Shaping a nanobody for a DUF424 protein surface

How do you cover a surface where greasy side chains, polar groups and bare backbone lie side by side? Burying hydrocarbon is generally favorable, but a polar group that gives up its water needs a new partner. That is the problem posed by our target, a DUF424 domain-containing protein from Thermoproteota, at a site built mostly of beta strands.

Here is the target sequence: MQEPLVYMKVFEVNGEKLVAICDEEVLGARLKEDKITLYVDPNFYGERLVPLSVALEEAKTATLLNLVGENIVNAAVREGLVHPQAILRVQGVPHAQVIRMTW

And here is our starting nanobody: DVQLVESGGGLVQPGGSLRLSCAASGFTFRFSNMGWFRQAPGKEREFIGAINPNGSLIYYADSEQGRFTISRDNSKNTLYLQMNSLRPEDTAVYYCAKLRGVRIVNPSPEDVDYWGQGTLVTVSS

All structures and outcomes here are computed predictions, and real binding may differ. Residues are numbered sequentially along each chain, without an antibody numbering scheme. Mutations are always in the binder, and each mutant is built on and compared with the best design so far, which we call the template.

1. We begin in CDR1, with serine in place of Asn33, which only grazes the target's Gln97. The mutant ranks about the same, so the template stays. Serine finds no lasting contact. The binder's Thr28 and Phe31 lose some contacts while its Asn52 and Ser56 gain hydrogen bonds, and these shifts may cancel.

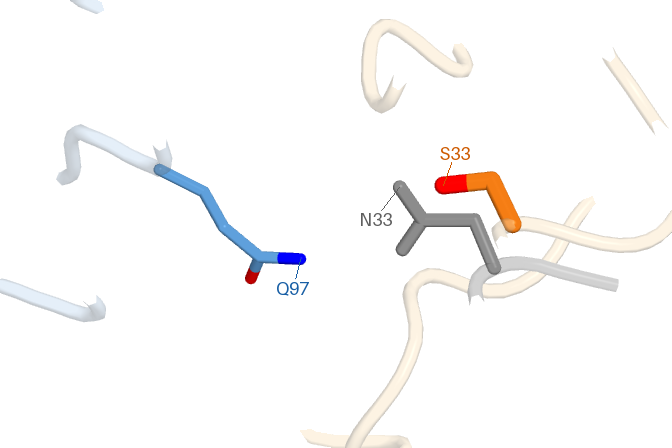
Serine (orange, the new side chain) in place of Asn33 (gray, the old one), with the target's Gln97 in blue. Throughout, dashed lines are the polar contacts of just the one model drawn; some don't hold up in repeat predictions, and the text doesn't count them.

2. Now take serine in place of Arg30, a CDR1 residue that brushes the target's Phe11 and Val13. This is predicted to improve binding, and Ser30 enters the template. Serine makes no steady contact, so the contacts don't explain the gain. Perhaps a long, charged side chain is a burden beside that hydrophobic patch.

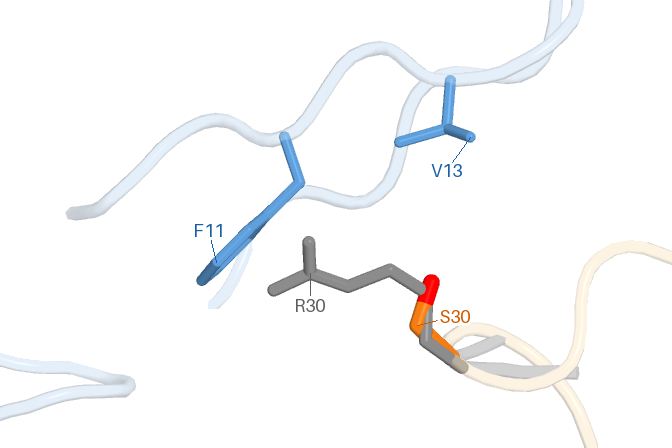
Serine in place of Arg30, with the target's Phe11 and Val13.

3. Next comes aspartate in place of Asn33, which in this template hydrogen-bonds to the target's Gln97. Predicted binding is essentially unchanged, and we keep asparagine. Aspartate bonds to the same partner, suggesting that either an amide or a carboxylate can serve here.

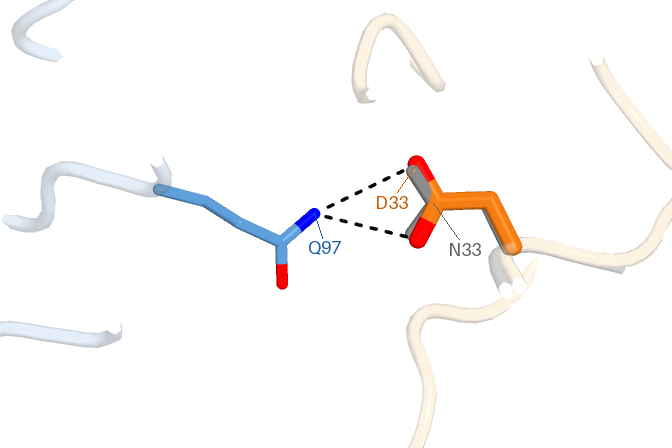
Aspartate in place of Asn33, with the target's Gln97.

4. This mutant has valine in place of Ile58 in CDR2 and phenylalanine in place of Gly101 in CDR3. Ile58 pairs backbone to backbone with the target's Thr37, while Gly101 just reaches the target's Ile99. The pair ranks lower and is dropped. Valine keeps the backbone hydrogen bond and the new ring rests against Ile99, so the contacts offer no clear cause.

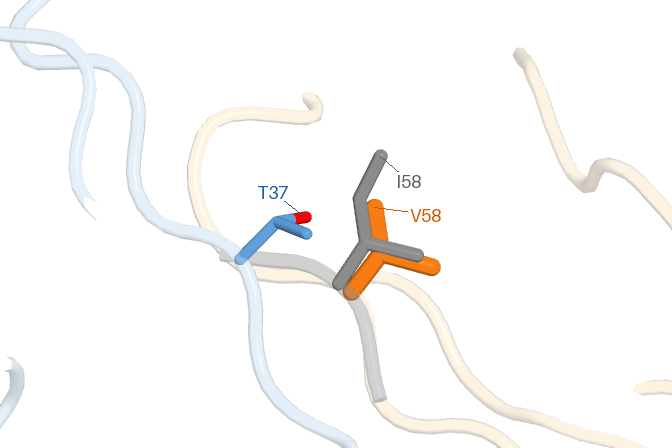
Valine in place of Ile58, with the target's Thr37.

5. Consider glutamine in place of Phe31, whose ring extends from CDR1 to the target's Phe11, Val13, Glu16, Lys17, Leu18 and Leu64. The mutant is predicted to bind far more weakly, and Phe31 stays. The nanobody can no longer be placed on the target with confidence. A flexible, polar amide is probably a poor substitute for a ring on this largely hydrophobic patch.

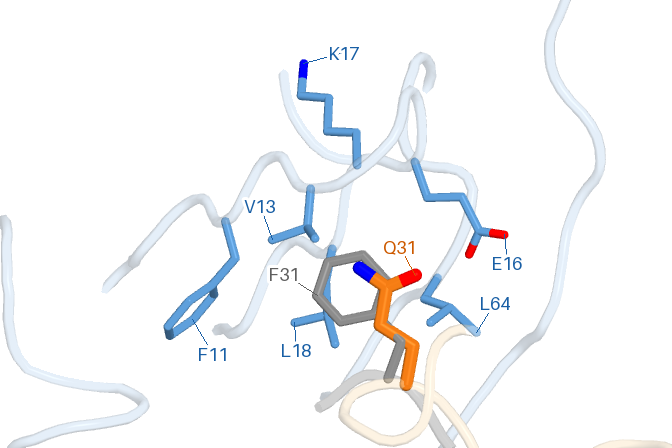
Glutamine in place of Phe31, with target residues including Phe11, Val13, Leu18 and Leu64.

6. In CDR2 we have phenylalanine in place of Pro53, which lightly touches the target's Gln97. The ranking hardly moves, and the template stands. The ring lies against the target's Leu18, Phe44, Asn66 and Gln97, and the binder's Asn52 gains a hydrogen bond to Gln97. However, the binder's Leu57 loses the target's Ile36, which may offset those gains.

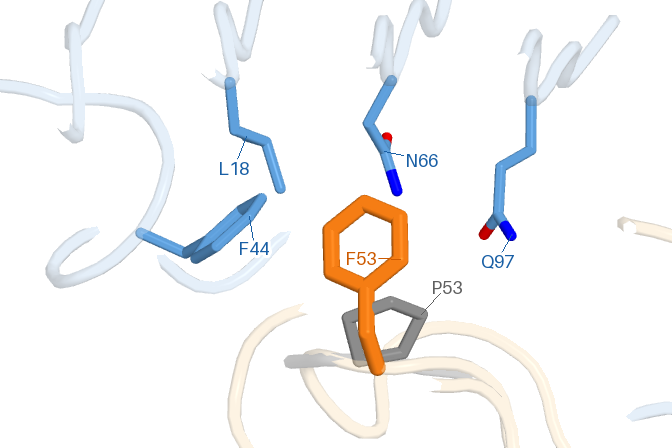
Phenylalanine in place of Pro53, with the target's Leu18, Phe44, Asn66 and Gln97.

7. What about glutamine in place of Leu57? This CDR2 leucine nestles among the target's Ile36, Leu38, Leu88 and His95. The mutation is predicted to impair binding severely, so we keep leucine. No reliable arrangement of the complex emerges. The two side chains are similar in size, so the likely trouble is polarity among mostly greasy neighbors.

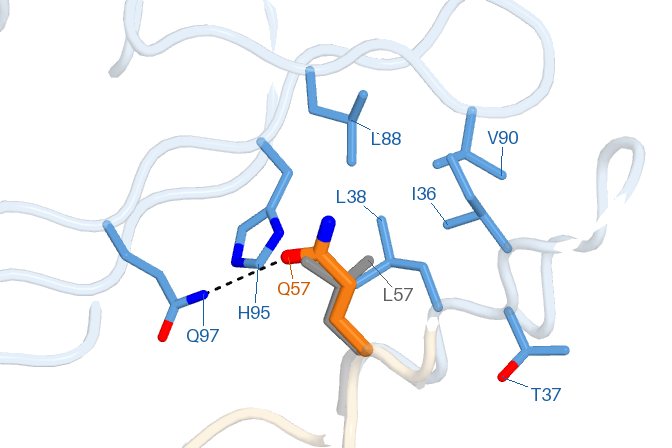
Glutamine in place of Leu57, with target residues including Ile36, Leu38, Leu88 and His95.

8. Staying in CDR2, we try aspartate in place of Asn52, which skims the target's Asn66, His95 and Gln97. This is predicted to boost binding greatly, and Asp52 joins the template. It hydrogen-bonds to Asn66, while the binder's Ser56 gains a bond to the backbone of the target's Tyr39. The carboxylate, a strong acceptor of nearly unchanged shape, may seat the loop better.

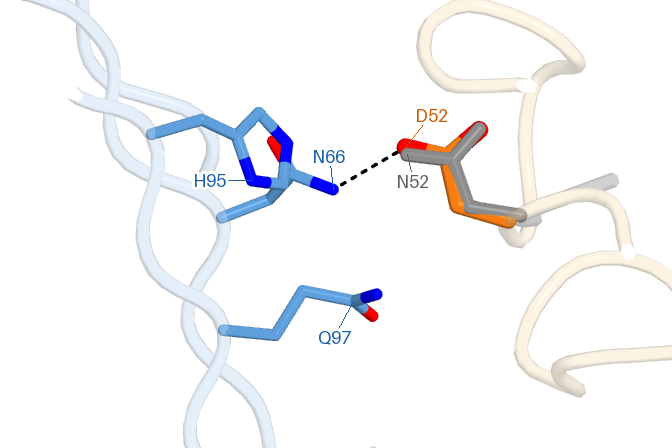
Aspartate in place of Asn52, with the target's Asn66, His95 and Gln97.

9. Here we combine tyrosine in place of Asp52 with glutamate in place of Ile58. The old residues bond to the target's Asn66 and the backbone of its Thr37, respectively. The result is a much poorer predicted binder, and we discard it. Tyrosine leans on the target's His95 and Gln97 without bonding to Asn66, and the binder's Leu57 loses His95. Glu58 preserves the backbone pairing. Crowding by the ring is plausible, but glutamate may contribute too.

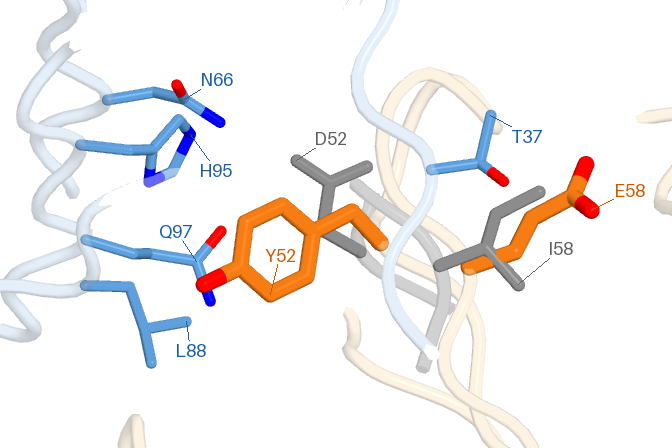
Tyrosine in place of Asp52 and glutamate in place of Ile58, with the target's Thr37, Asn66, Leu88, His95 and Gln97.

10. Now we put glutamate in place of Phe31 and phenylalanine in place of Ile58. Phe31 covers the patch around the target's Leu18, and Ile58 pairs with the target's Thr37. This mutant ranks far lower and is set aside. Its position on the target is uncertain. Charge on the hydrophobic patch is a likely cause, given the glutamine result at position 31, although neither mutation is tested alone.

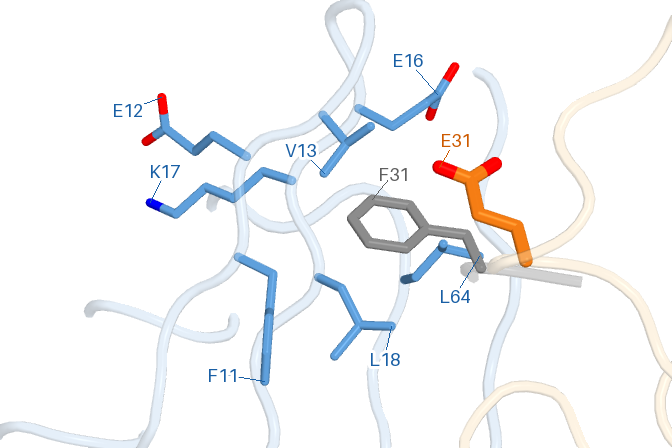
Glutamate in place of Phe31, with target residues including Phe11, Val13, Glu16 and Leu18.

11. Take isoleucine in place of both Asn54 and Ser56 in CDR2. Asn54 hydrogen-bonds to the target's Asp41 and touches its Phe44, while Ser56 uses both backbone and side chain to bond to the backbone of the target's Tyr39. Together the mutations are predicted to diminish binding sharply, and neither is kept. There is no trustworthy complex to inspect. Losing the serine hydroxyl could matter, as could forcing branched side chains into a tight loop.

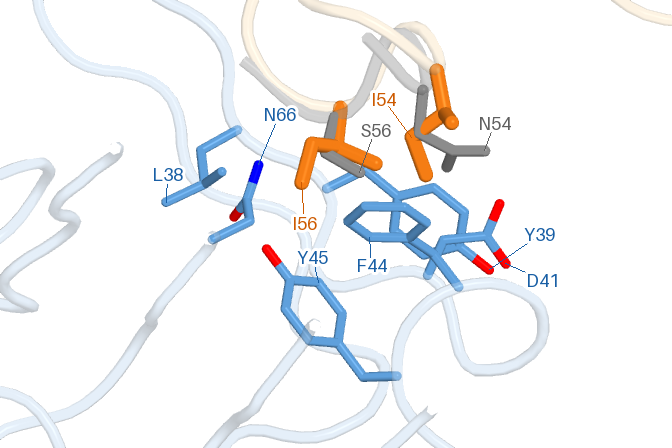
Isoleucine in place of Asn54 and Ser56, with target residues including Tyr39, Asp41 and Phe44.

12. Two familiar mutations now meet: serine in place of Asn33, which bonds to the target's Gln97, and valine in place of Ile58, the backbone partner of the target's Thr37. The combination ranks far lower, leaving the template unchanged. The backbone pairing survives, but Ser33 has no stable partner, and the binder's Asp52 and Val102 lose the target's Asn66 and Val98, respectively. Serine was neutral earlier, so valine, the changed template or both may be responsible.

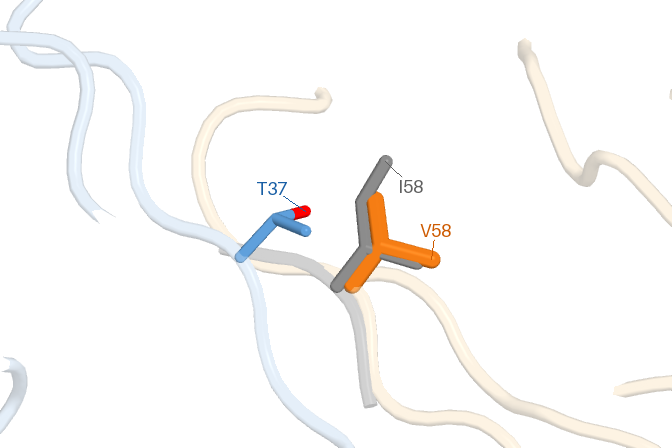
Valine in place of Ile58, shown with the target's Thr37.

13. Back in CDR3, we try leucine in place of Gly101, at the fringe of the target's Ile99. This mutant is predicted to bind more weakly, so glycine remains. Leucine only brushes the target's Gln97 and Ile99. Meanwhile, the binder's Asp52 loses its bond to the target's Asn66, and the binder's Val102 loses its packing against Gln97. Bulk here may disturb the loop, which would also fit the earlier phenylalanine mutant.

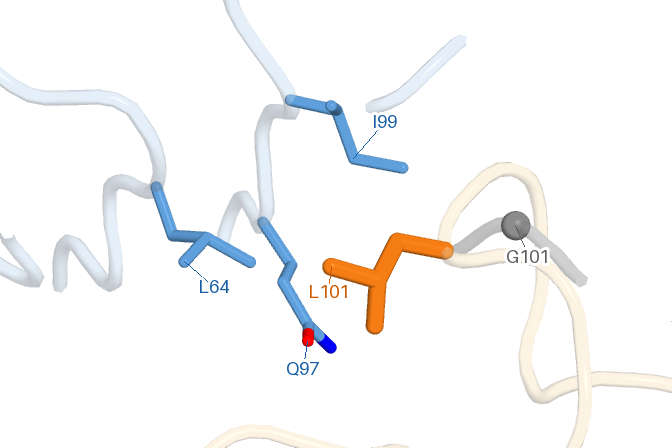
Leucine in place of Gly101, with the target's Leu64, Gln97 and Ile99.

14. Next are histidine in place of Asn33 and phenylalanine in place of Leu57. Asn33 bonds to the target's Gln97, and Leu57 sits among the target's Ile36, Leu38, Leu88 and His95. We get a poorer predicted binder and keep neither mutation. Both new residues retain those partners, but His33 also reaches the target's Leu64, which the binder's Phe31 loses. Competition for Leu64 or extra bulk at position 57 could explain the decline.

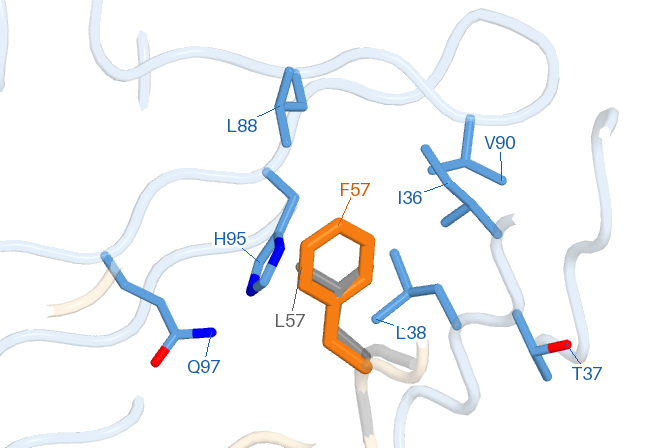
Phenylalanine in place of Leu57, with target residues including Ile36, Leu38, Leu88 and His95.

15. Consider aspartate in place of Phe31, the ring spanning the target's patch around Phe11, Val13 and Leu18. This is predicted to impair binding greatly and is not adopted. Aspartate still touches the target's Leu64 but lies close to the target's Glu16, and the binder's Thr28 slips off Val13. Lost hydrophobic burial and repulsion between negative charges probably act together.

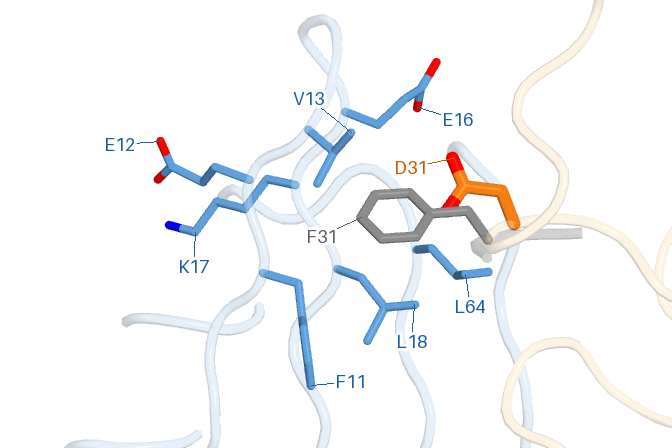
Aspartate in place of Phe31, with target residues including Val13, Glu16 and Leu64.

16. Within CDR1, we pair histidine in place of Thr28 with methionine in place of Asn33. Thr28 rests on the target's Val13 and hydrogen-bonds to its Asn14, while Asn33 bonds to the target's Gln97. The mutant ranks much lower, and the template holds. Histidine lies against the target's Asn14 and Glu16, methionine scarcely reaches Gln97, and the binder's Ser56 loses its side-chain bond to the target's Tyr39. The lost hydrogen bonds may be the cost, though we cannot divide it between the mutations.

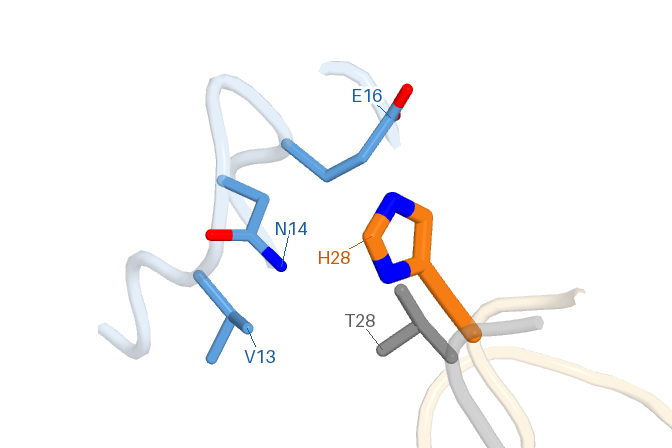
Histidine in place of Thr28, with the target's Val13, Asn14 and Glu16.

17. Now come tyrosine in place of Phe31, on the patch around the target's Phe11, and glutamate in place of Val102, a CDR3 residue lying against the target's Gln97, Val98 and Ile99. This mutant is predicted to bind far more weakly and is dropped. Yet much of the packing persists, and hydrogen bonds appear: Tyr31 to the target backbone at Phe11, Val13 and Glu16, Glu102 to Gln97 and the Ile99 backbone, and the binder's Arg103 to the target backbone at Gln85. These may not repay the cost of stripping water from the hydroxyl, the carboxylate or both.

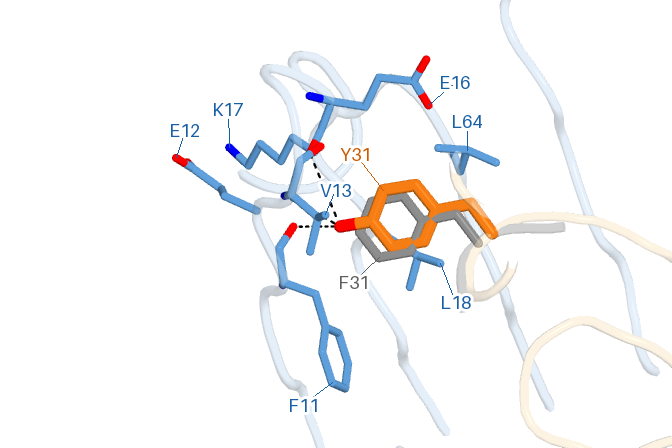
Tyrosine in place of Phe31, with target residues including Phe11, Val13 and Glu16.

18. In CDR2, we put asparagine in place of Pro53 and proline in place of Asn54. Pro53 grazes the target's Leu18, Asn66 and Gln97, while Asn54 bonds to the target's Asp41 and touches its Phe44. The mutant is predicted to bind more tightly and becomes the template. Asn53 hydrogen-bonds to Asn66 and Gln97, and Pro54 keeps Phe44 but gives up Asp41. The binder's Asp52 gains a bond to the target's His95, while the binder's Phe31 loses the target's Lys17. A better-satisfied polar cluster, perhaps steadied by proline, may explain the gain, but the credit belongs to the pair.

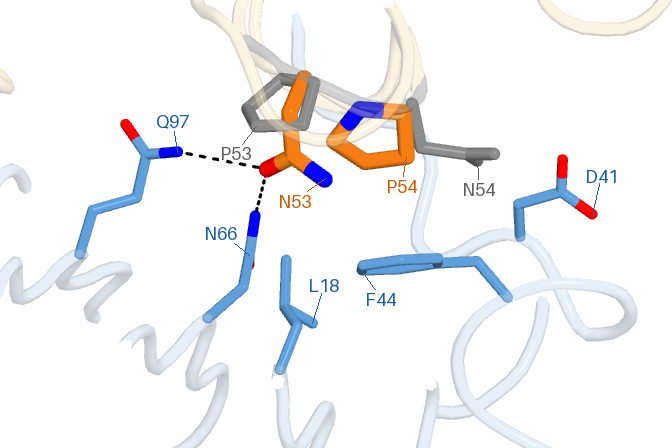
Asparagine in place of Pro53 and proline in place of Asn54, with the target's Leu18, Asp41, Phe44, Asn66 and Gln97.

That leaves our best design, carrying Ser30, Asp52, Asn53 and Pro54. It ranks far higher than the starting nanobody, and its interface is predicted with confidence.

Here is its sequence: DVQLVESGGGLVQPGGSLRLSCAASGFTFSFSNMGWFRQAPGKEREFIGAIDNPGSLIYYADSEQGRFTISRDNSKNTLYLQMNSLRPEDTAVYYCAKLRGVRIVNPSPEDVDYWGQGTLVTVSS

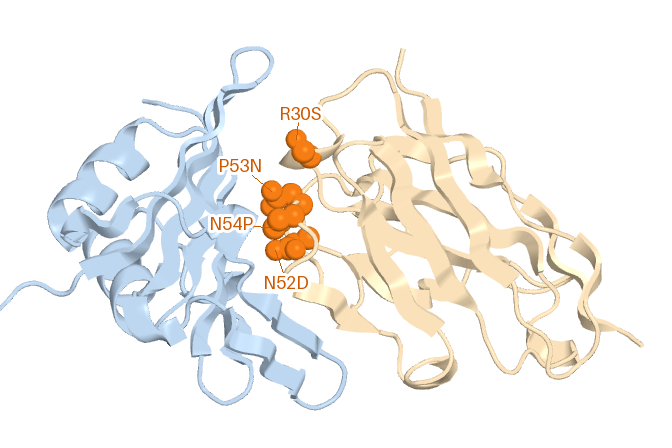
The whole final complex, with the target in pale blue, the binder in pale orange and the side chains that differ from the start as orange spheres.

So what does this target want? First, the predictions favor hydrophobic anchors: phenylalanine at binder position 31, over the target's Phe11, Val13, Leu18 and Leu64, and leucine at position 57, against the target's Ile36, Leu38 and His95. In CDR3, they favor glycine at 101 and, on less direct evidence, valine at 102.

Second, they favor short polar side chains facing the target's Asn66, His95 and Gln97. The binder's Asp52 has the clearest support, followed by Asn53 together with Pro54, while Asn33 adds a bond to Gln97. Alongside, binder residues 56, 58 and 60 pair with the target backbone at Tyr39, Thr37 and Lys35. Keeping the binder's Ser56 and Ile58 looks prudent, as does keeping its Thr28, although each is changed only in double mutants.

Finally, the predictions argue against polar or charged replacements for the anchors, and against bulk at 101 and probably at 52. They also caution against judging a mutant by its new contacts, since a design can gain hydrogen bonds and still rank far lower.